The target is the DNA-binding transcriptional regulator YdaS (Cro superfamily) from Hyphomicrobiales: MNVVLAFALRKAGGRIALAKKLNISPQAISQWREVPVHRVLEIERITGLSRSDLRPDIYPPHDDPRSVA

The starting binder is an antibody Fv: VH: EVQLQQSGPELEKPGASVKISCKASGYTLTTLFSNWVKQSNGKSLEWIGNIDTDDGDTSYNQKFKGRATLTVDKSSSTAYMQLKSLTSEDSAVYYCARIEEKHMTIAYWGQGTTLTVSS VL: DIQMTQSPASLSASVGETVTITCRASKNVYRYLAWYQQKQGKSPQLLVYNGRILLEGVPSRFSGSGSGTQFSLKINSLQPEDFGSYYCQHHKDVRGTFGGGTKLEIK

This is the structural model for those sequences.
């Protein structure tokens, strides 16, 4: 599990609370190792954690060499 | 600020078990996971495992799986590490440490607990 | 799990010199690498997180750089209080492993 996913779960109020906010089962969240690509922007809104922290492979930060290359 | 106070030094014989405590005080709401780290002879730091302080979920380094047990008592804000079947190779300083939200990495360390295992 | 390879294992330098310590990850950790300082008889202390961000109160003579699998900690104009041990650790996932450490000694 990524560290940012662990804090996303806490900031959402736990796995059950996040599942309700996303309209999915808590069991679906239990299988996550990282934030799913389709959920990044929604979880950013729910938690305030940036898309670049949640999925830096999809949303590189501006100072990441891959974001400029 | 967060302060982590560990239990005192331990002296044990081979084959015994030990349980080390780590009490958290201060503003702990922005911390998650109690990590446990071994330091042998003042050298490298070896991650033992962690426990999610919210739900009690654990993760272990394979080298310690089956011998280390991590628990947490939420009411006392105290995390525990039990290490069984001790050998002289377990002689080390053991730290508890917590991940902090702003940094998303370990930012708070206990003072360390010295374990000596000798015949 | 991600393996961290740190070099050099030991380093001797004089006050006023500039030194660089390196760390390589076996897998991409993006920017999620931390540097810790440990003085003799003390617990480790966080210096740098996310590869290059200094904690408040850390002198600007410390700088972190790198991303992906290659990282460096540079200490310009060494001071007496900078001698001790330095460790890298990735913080990409909750199973954060450490580098082997670098002991920085006064020459």

The site combines the target's N-terminal stretch, from Met1 through the helix bearing Phe7, Arg10 and Lys11, with a helix-and-loop patch from Leu49 to Asp63. Binder residues carry H: (heavy) or L: (light) and are numbered sequentially along each chain; target residues have no prefix. All structures and binding effects are computed and would need experimental confirmation. Each round is compared with the working design, the best so far.

Q: In round 1, how does swapping L:Tyr32 to Ser affect predicted binding?

A: It suffers badly. This CDR-L1 tyrosine rests against Pro56 and hydrogen-bonds to the Asp53 backbone. With serine, the complex cannot be modelled reliably, perhaps because so short a side chain cannot replace the ring. Tyrosine stays.

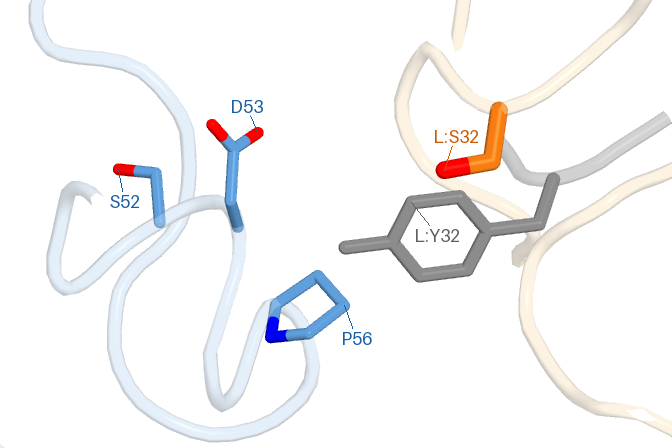
L:Tyr32 to Ser near Ser52, Asp53 and Pro56, with the old side chain gray, the new one orange and target residues blue. Dashes in these pictures mark polar contacts in a single prediction; only those that persist from model to model count as bonds in the text.

Q: In round 2, is predicted binding impaired by L:Tyr32 to Arg with L:Val94 to Ala?

A: Yes, severely, and again no dependable pose emerges. Besides the ring, this removes a CDR-L3 valine that packs against Val3 and makes a backbone hydrogen bond with Met1. Either loss could be responsible, and neither swap is kept.

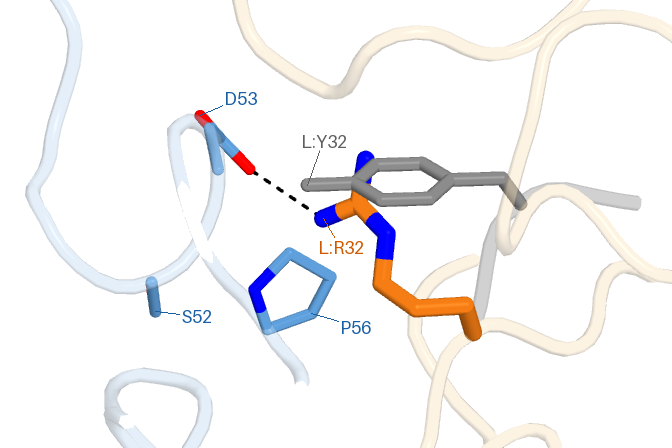
L:Tyr32 to Arg, with Ser52, Asp53 and Pro56.

Q: For round 3, can I order H:Leu29 to Tyr without expecting to lose binding?

A: Yes, binding is predicted to hold steady. Both residues hydrogen-bond to Arg10 through the CDR-H1 backbone, which probably makes the side chain secondary. H:Met104 gains contact with Phe7, but the working design keeps leucine.

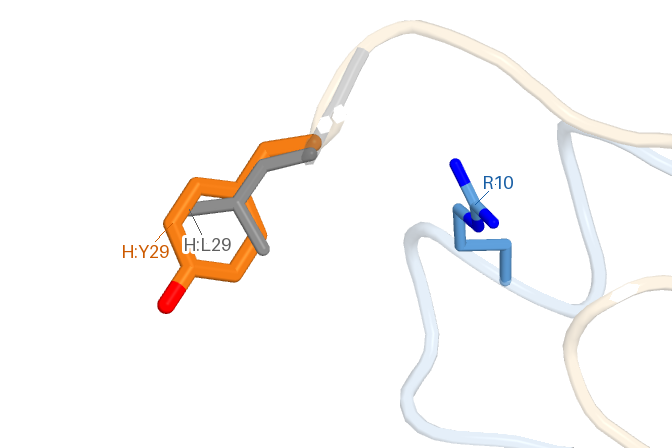
H:Leu29 to Tyr, with Arg10.

Q: In round 4, what does L:Asp93 to Ala do to predicted binding?

A: It drops sharply, and the binder's placement becomes uncertain. The aspartate only grazes Met1, Asn2 and Val3, so its contacts do not explain this. A polar side chain may help CDR-L3 hold its shape. The swap is discarded.

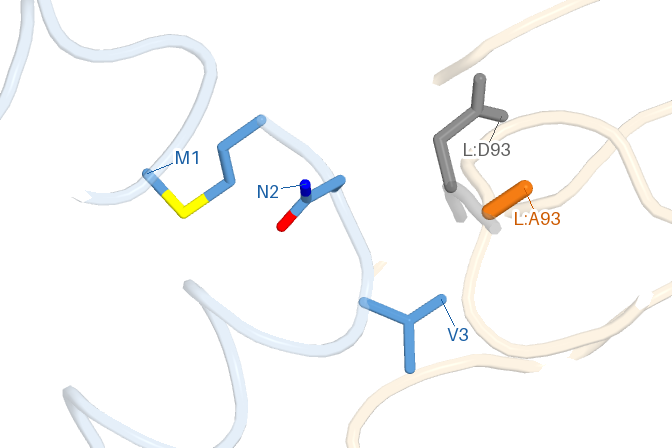
L:Asp93 to Ala, with Met1, Asn2 and Val3.

Q: In round 5, do L:Asp93 to Glu and L:Val94 to Ile impair predicted binding?

A: Not at all; it is enhanced. The longer glutamate packs against Asn2. Isoleucine retains valine's contacts with Met1 and Val3 and also reaches Ala6. Elsewhere, H:Met104 meets Asp53 and L:Arg31 bonds to the Ser52 backbone, while the H:Leu29 and H:Asp54 links to Arg10 and the L:Tyr32 bond to the Asp53 backbone lapse. A closer fit at the N-terminus may outweigh those losses, though neither swap can be credited alone. Both enter the working design.

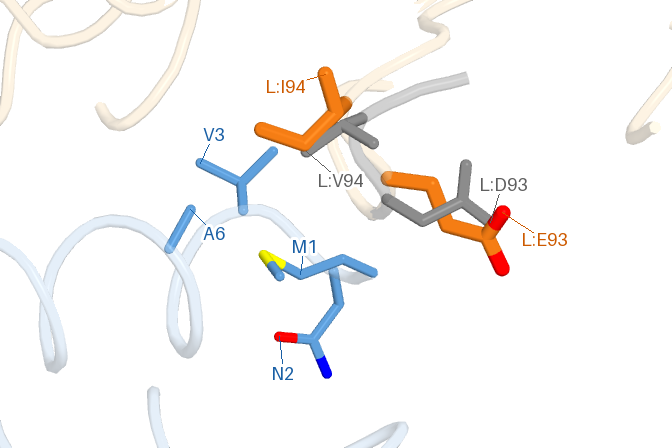
L:Val94 to Ile and L:Asp93 to Glu, with Met1, Asn2, Val3 and Ala6.

Q: For round 6, can I order H:Leu29 to Glu with L:Lys92 to Leu and expect to keep binding?

A: Yes, binding is predicted to improve. Glutamate restores the backbone hydrogen bond to Arg10, which leucine was by now only brushing, and its charge may suit that basic neighbour. L:Leu92 keeps lysine's backbone bond with Val3 while removing a positive charge near the N-terminus. Packing of H:Asp54 on Arg10 and L:Ile94 on Ala6 is lost. Both swaps are carried forward, their separate contributions unknown.

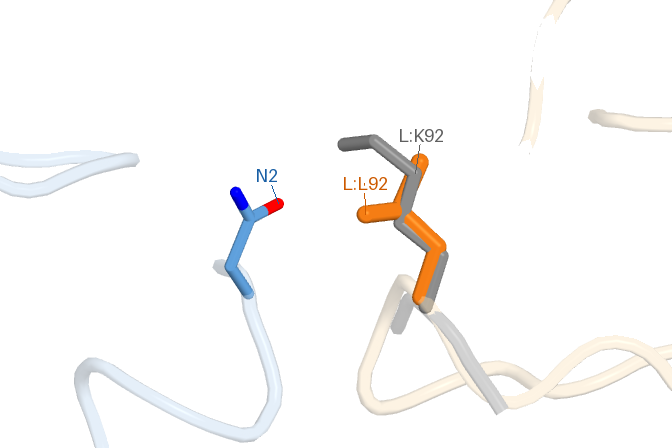
L:Lys92 to Leu, with Asn2.

Q: In round 7, how do H:Glu101 to Val and L:Tyr30 to Trp affect predicted binding?

A: It suffers heavily. In CDR-H3, valine preserves glutamate's contact with Phe7 but loses both the packing and the salt bridge with Lys11. Tryptophan covers Pro56 and Asp57 as tyrosine does, yet its neighbours L:Arg31 and L:Tyr32 lose their hydrogen bonds to Ser52. The missing charge pair and the bulkier ring are both plausible causes. Neither swap stays.

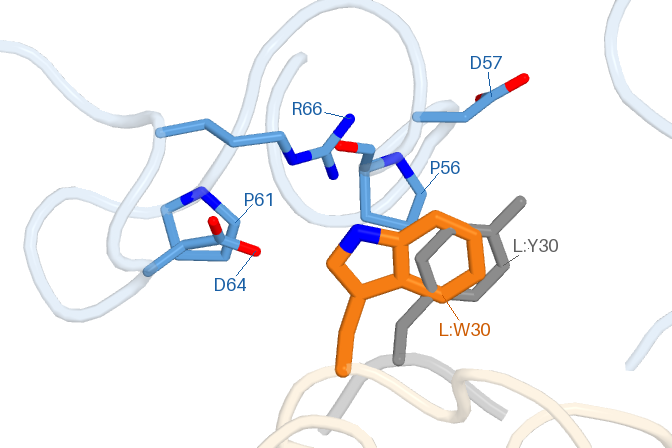
L:Tyr30 to Trp, with Pro56, Asp57, Pro61, Asp64 and Arg66.

Q: In round 8, is predicted binding impaired by H:Thr53 to Ile with L:Tyr30 to Asp?

A: Yes, greatly. Threonine's faint contact with Arg10 disappears. Aspartate gives up tyrosine's packing on Pro56 and Asp57, merely skimming the proline, and brings negative charge to an acidic patch. L:Arg31 trades its bonds with Ser52 and Asp53 for a salt bridge to Asp64. The lost ring seems the likelier cause, though it is not isolated. The pair is dropped.

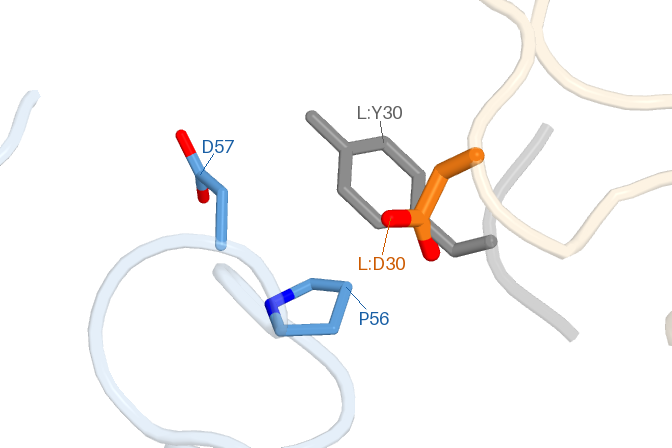
L:Tyr30 to Asp, with Pro56 and Asp57.

Q: For round 9, can I order H:Asp54 to Glu without expecting binding to fall?

A: Yes, it is predicted to stay about level. This CDR-H2 aspartate forms a salt bridge with Arg10, whereas the longer glutamate simply lies against it. That particular bridge therefore appears replaceable. The working design retains aspartate.

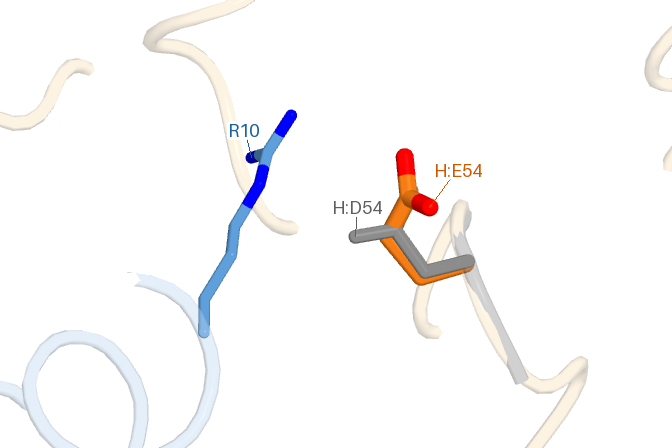
H:Asp54 to Glu, with Arg10.

Q: In round 10, what is the predicted effect of L:Glu93 to Ser?

A: Binding is essentially unaltered in the model. Both residues make only glancing contact with Met1, Asn2 and Val3, although hydrogen bonds from L:Arg31 and L:Tyr32 to Ser52 and Asp53 are reshuffled. Since serine is tolerated and alanine, in an earlier background, is not, polarity may matter more than charge here. Glutamate stays.

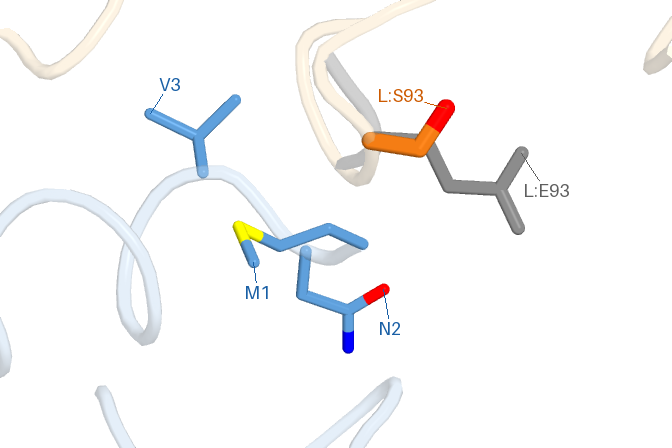
L:Glu93 to Ser, with Met1, Asn2 and Val3.

Q: In round 11, do L:Arg31 to Tyr and L:Tyr32 to Phe impair predicted binding?

A: No, it is preserved. L:Tyr31 loses arginine's salt bridge with Asp53 but hydrogen-bonds to Asp53 and the Ser52 backbone, keeps Pro61 and adds Pro56. L:Phe32, lacking a hydroxyl, gives up its hydrogen bonds but packs against Asp53 and Pro56. The ring at L:32 thus seems to matter more than the hydroxyl, at least when a neighbour supplies the polar contacts. The working design is unchanged.

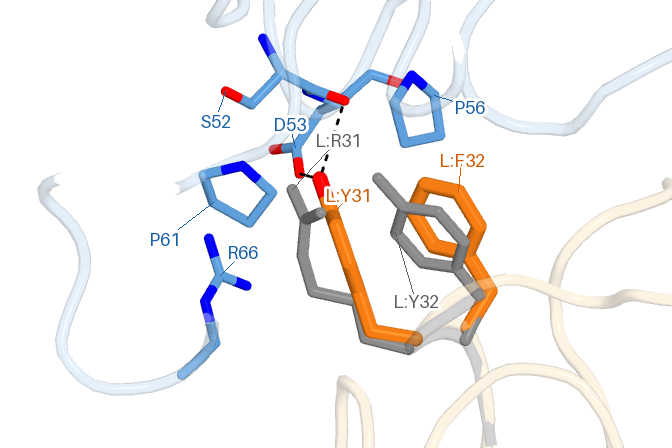
L:Arg31 to Tyr and L:Tyr32 to Phe, with Ser52, Asp53, Pro56, Pro61 and Arg66.

Q: For round 12, can I order H:Asp52 to Asn and expect to keep binding?

A: Yes, the prediction is that binding improves. Neither residue touches the target consistently, so contacts offer no explanation. Removing a charge near H:Asp54 might settle CDR-H2, but that is conjecture. Asparagine joins the working design.

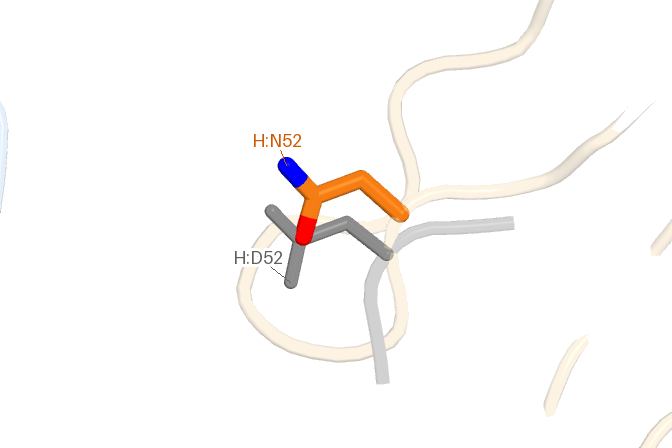
H:Asp52 to Asn, with no target residue close enough to be drawn.

Q: In round 13, how do L:Tyr30 to Ala and L:Ile94 to His affect predicted binding?

A: It falls steeply. Alanine no longer reaches Pro56 or Asp57. Histidine loses isoleucine's backbone bond with Met1 and its packing on Met1 and Val3, while L:Leu92 loses contact with Asn2. Both parts of the site appear loosened, so the blame cannot be divided. Neither swap is kept.

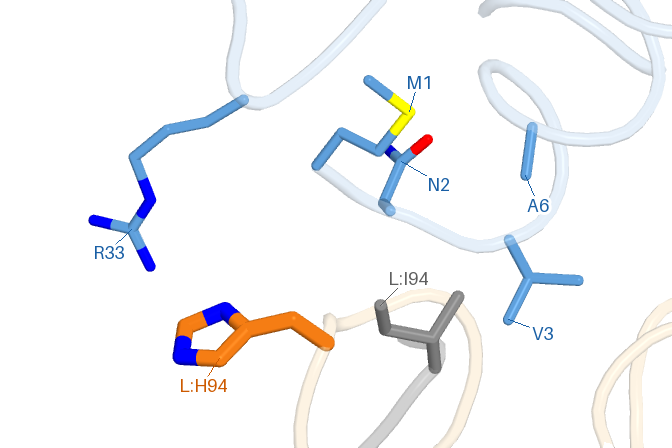
L:Ile94 to His, with Met1, Asn2, Val3, Ala6 and Arg33.

Q: In round 14, is predicted binding impaired by H:Ile99 to His with L:Ile94 to Met?

A: Yes, it is impaired. Histidine packs against Phe7 as isoleucine does. Methionine retains Val3 but loses Met1, backbone bond included, and L:Leu92 again parts from Asn2. A new salt bridge between H:Glu101 and Arg10 does not make up the difference. The flexible methionine may hold the N-terminus less well, though the more polar histidine could contribute. Both isoleucines stay.

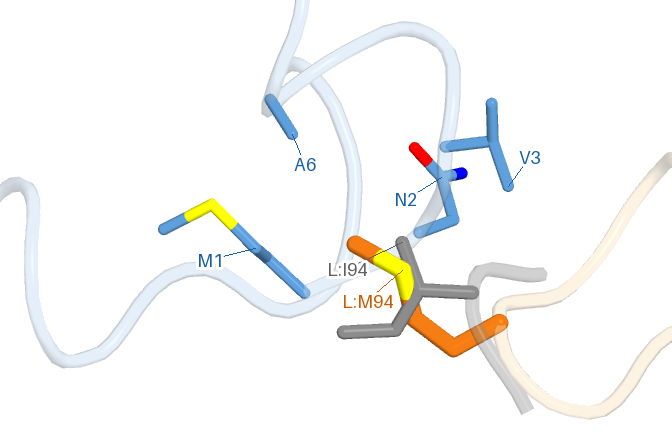
L:Ile94 to Met, with Met1, Asn2, Val3 and Ala6.

Q: For round 15, can I order L:Ile94 to Trp without expecting to lose binding?

A: No, binding is predicted to drop. Tryptophan touches Val3 but loses Met1. L:Leu92 loses Asn2 and its backbone bond with Val3, and L:Tyr30 leaves Asp57, while the heavy chain gains contacts with Val3 and Leu49. The large ring probably displaces the N-terminus from CDR-L3. Isoleucine is retained.

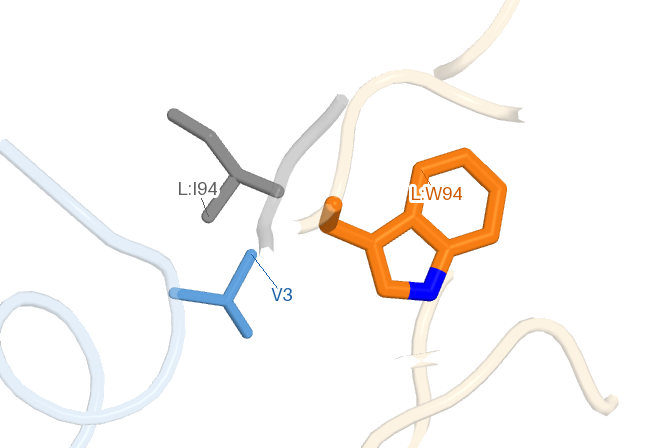
L:Ile94 to Trp, with Val3, the old binder laid onto the new pose.

The best design overall comes from round 12. It carries H:Leu29 to Glu, H:Asp52 to Asn, L:Lys92 to Leu, L:Asp93 to Glu and L:Val94 to Ile, and is predicted to bind far better than the start, with a confidently modelled interface.

Its sequence is: VH: EVQLQQSGPELEKPGASVKISCKASGYTETTLFSNWVKQSNGKSLEWIGNINTDDGDTSYNQKFKGRATLTVDKSSSTAYMQLKSLTSEDSAVYYCARIEEKHMTIAYWGQGTTLTVSS VL: DIQMTQSPASLSASVGETVTITCRASKNVYRYLAWYQQKQGKSPQLLVYNGRILLEGVPSRFSGSGSGTQFSLKINSLQPEDFGSYYCQHHLEIRGTFGGGTKLEIK

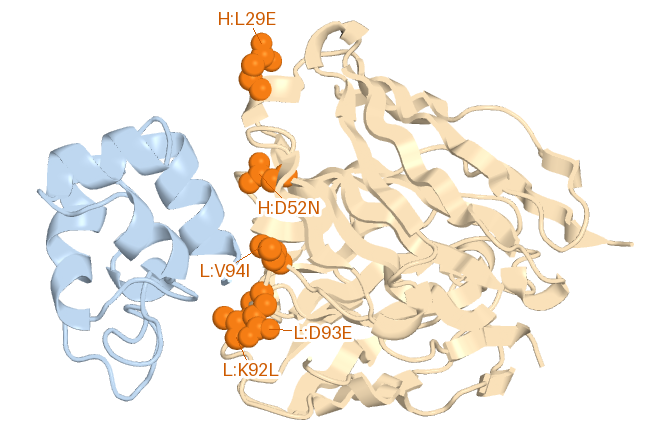
The whole final complex, with the target pale blue, the binder pale orange and side chains that differ from the start as orange spheres.

At the target's N-terminus, the predictions favor backbone hydrogen bonds from L:92 and L:94 to Val3 and Met1, with leucine at L:92, a polar residue at L:93 and a compact, beta-branched isoleucine at L:94. Along the adjoining helix, they favor nonpolar contact with Val4, Ala6 and Phe7 from H:Leu32, H:Phe33, H:Ile99 and H:Met104, backbone bonds from CDR-H1 to Arg10, and acidic partners for Arg10 and Lys11. Just off the interface, they prefer asparagine at H:52. Around Pro56, they favor tyrosine at L:30, an aromatic ring at L:32 and a hydrogen-bond donor at L:31 for Ser52 and Asp53.

They argue against serine at L:32, alanine at L:93 and tryptophan at L:94. On the weaker evidence of paired swaps, they also discourage replacing L:Tyr30, removing the charge of H:Glu101, or placing arginine at L:32 or alanine, histidine or methionine at L:94.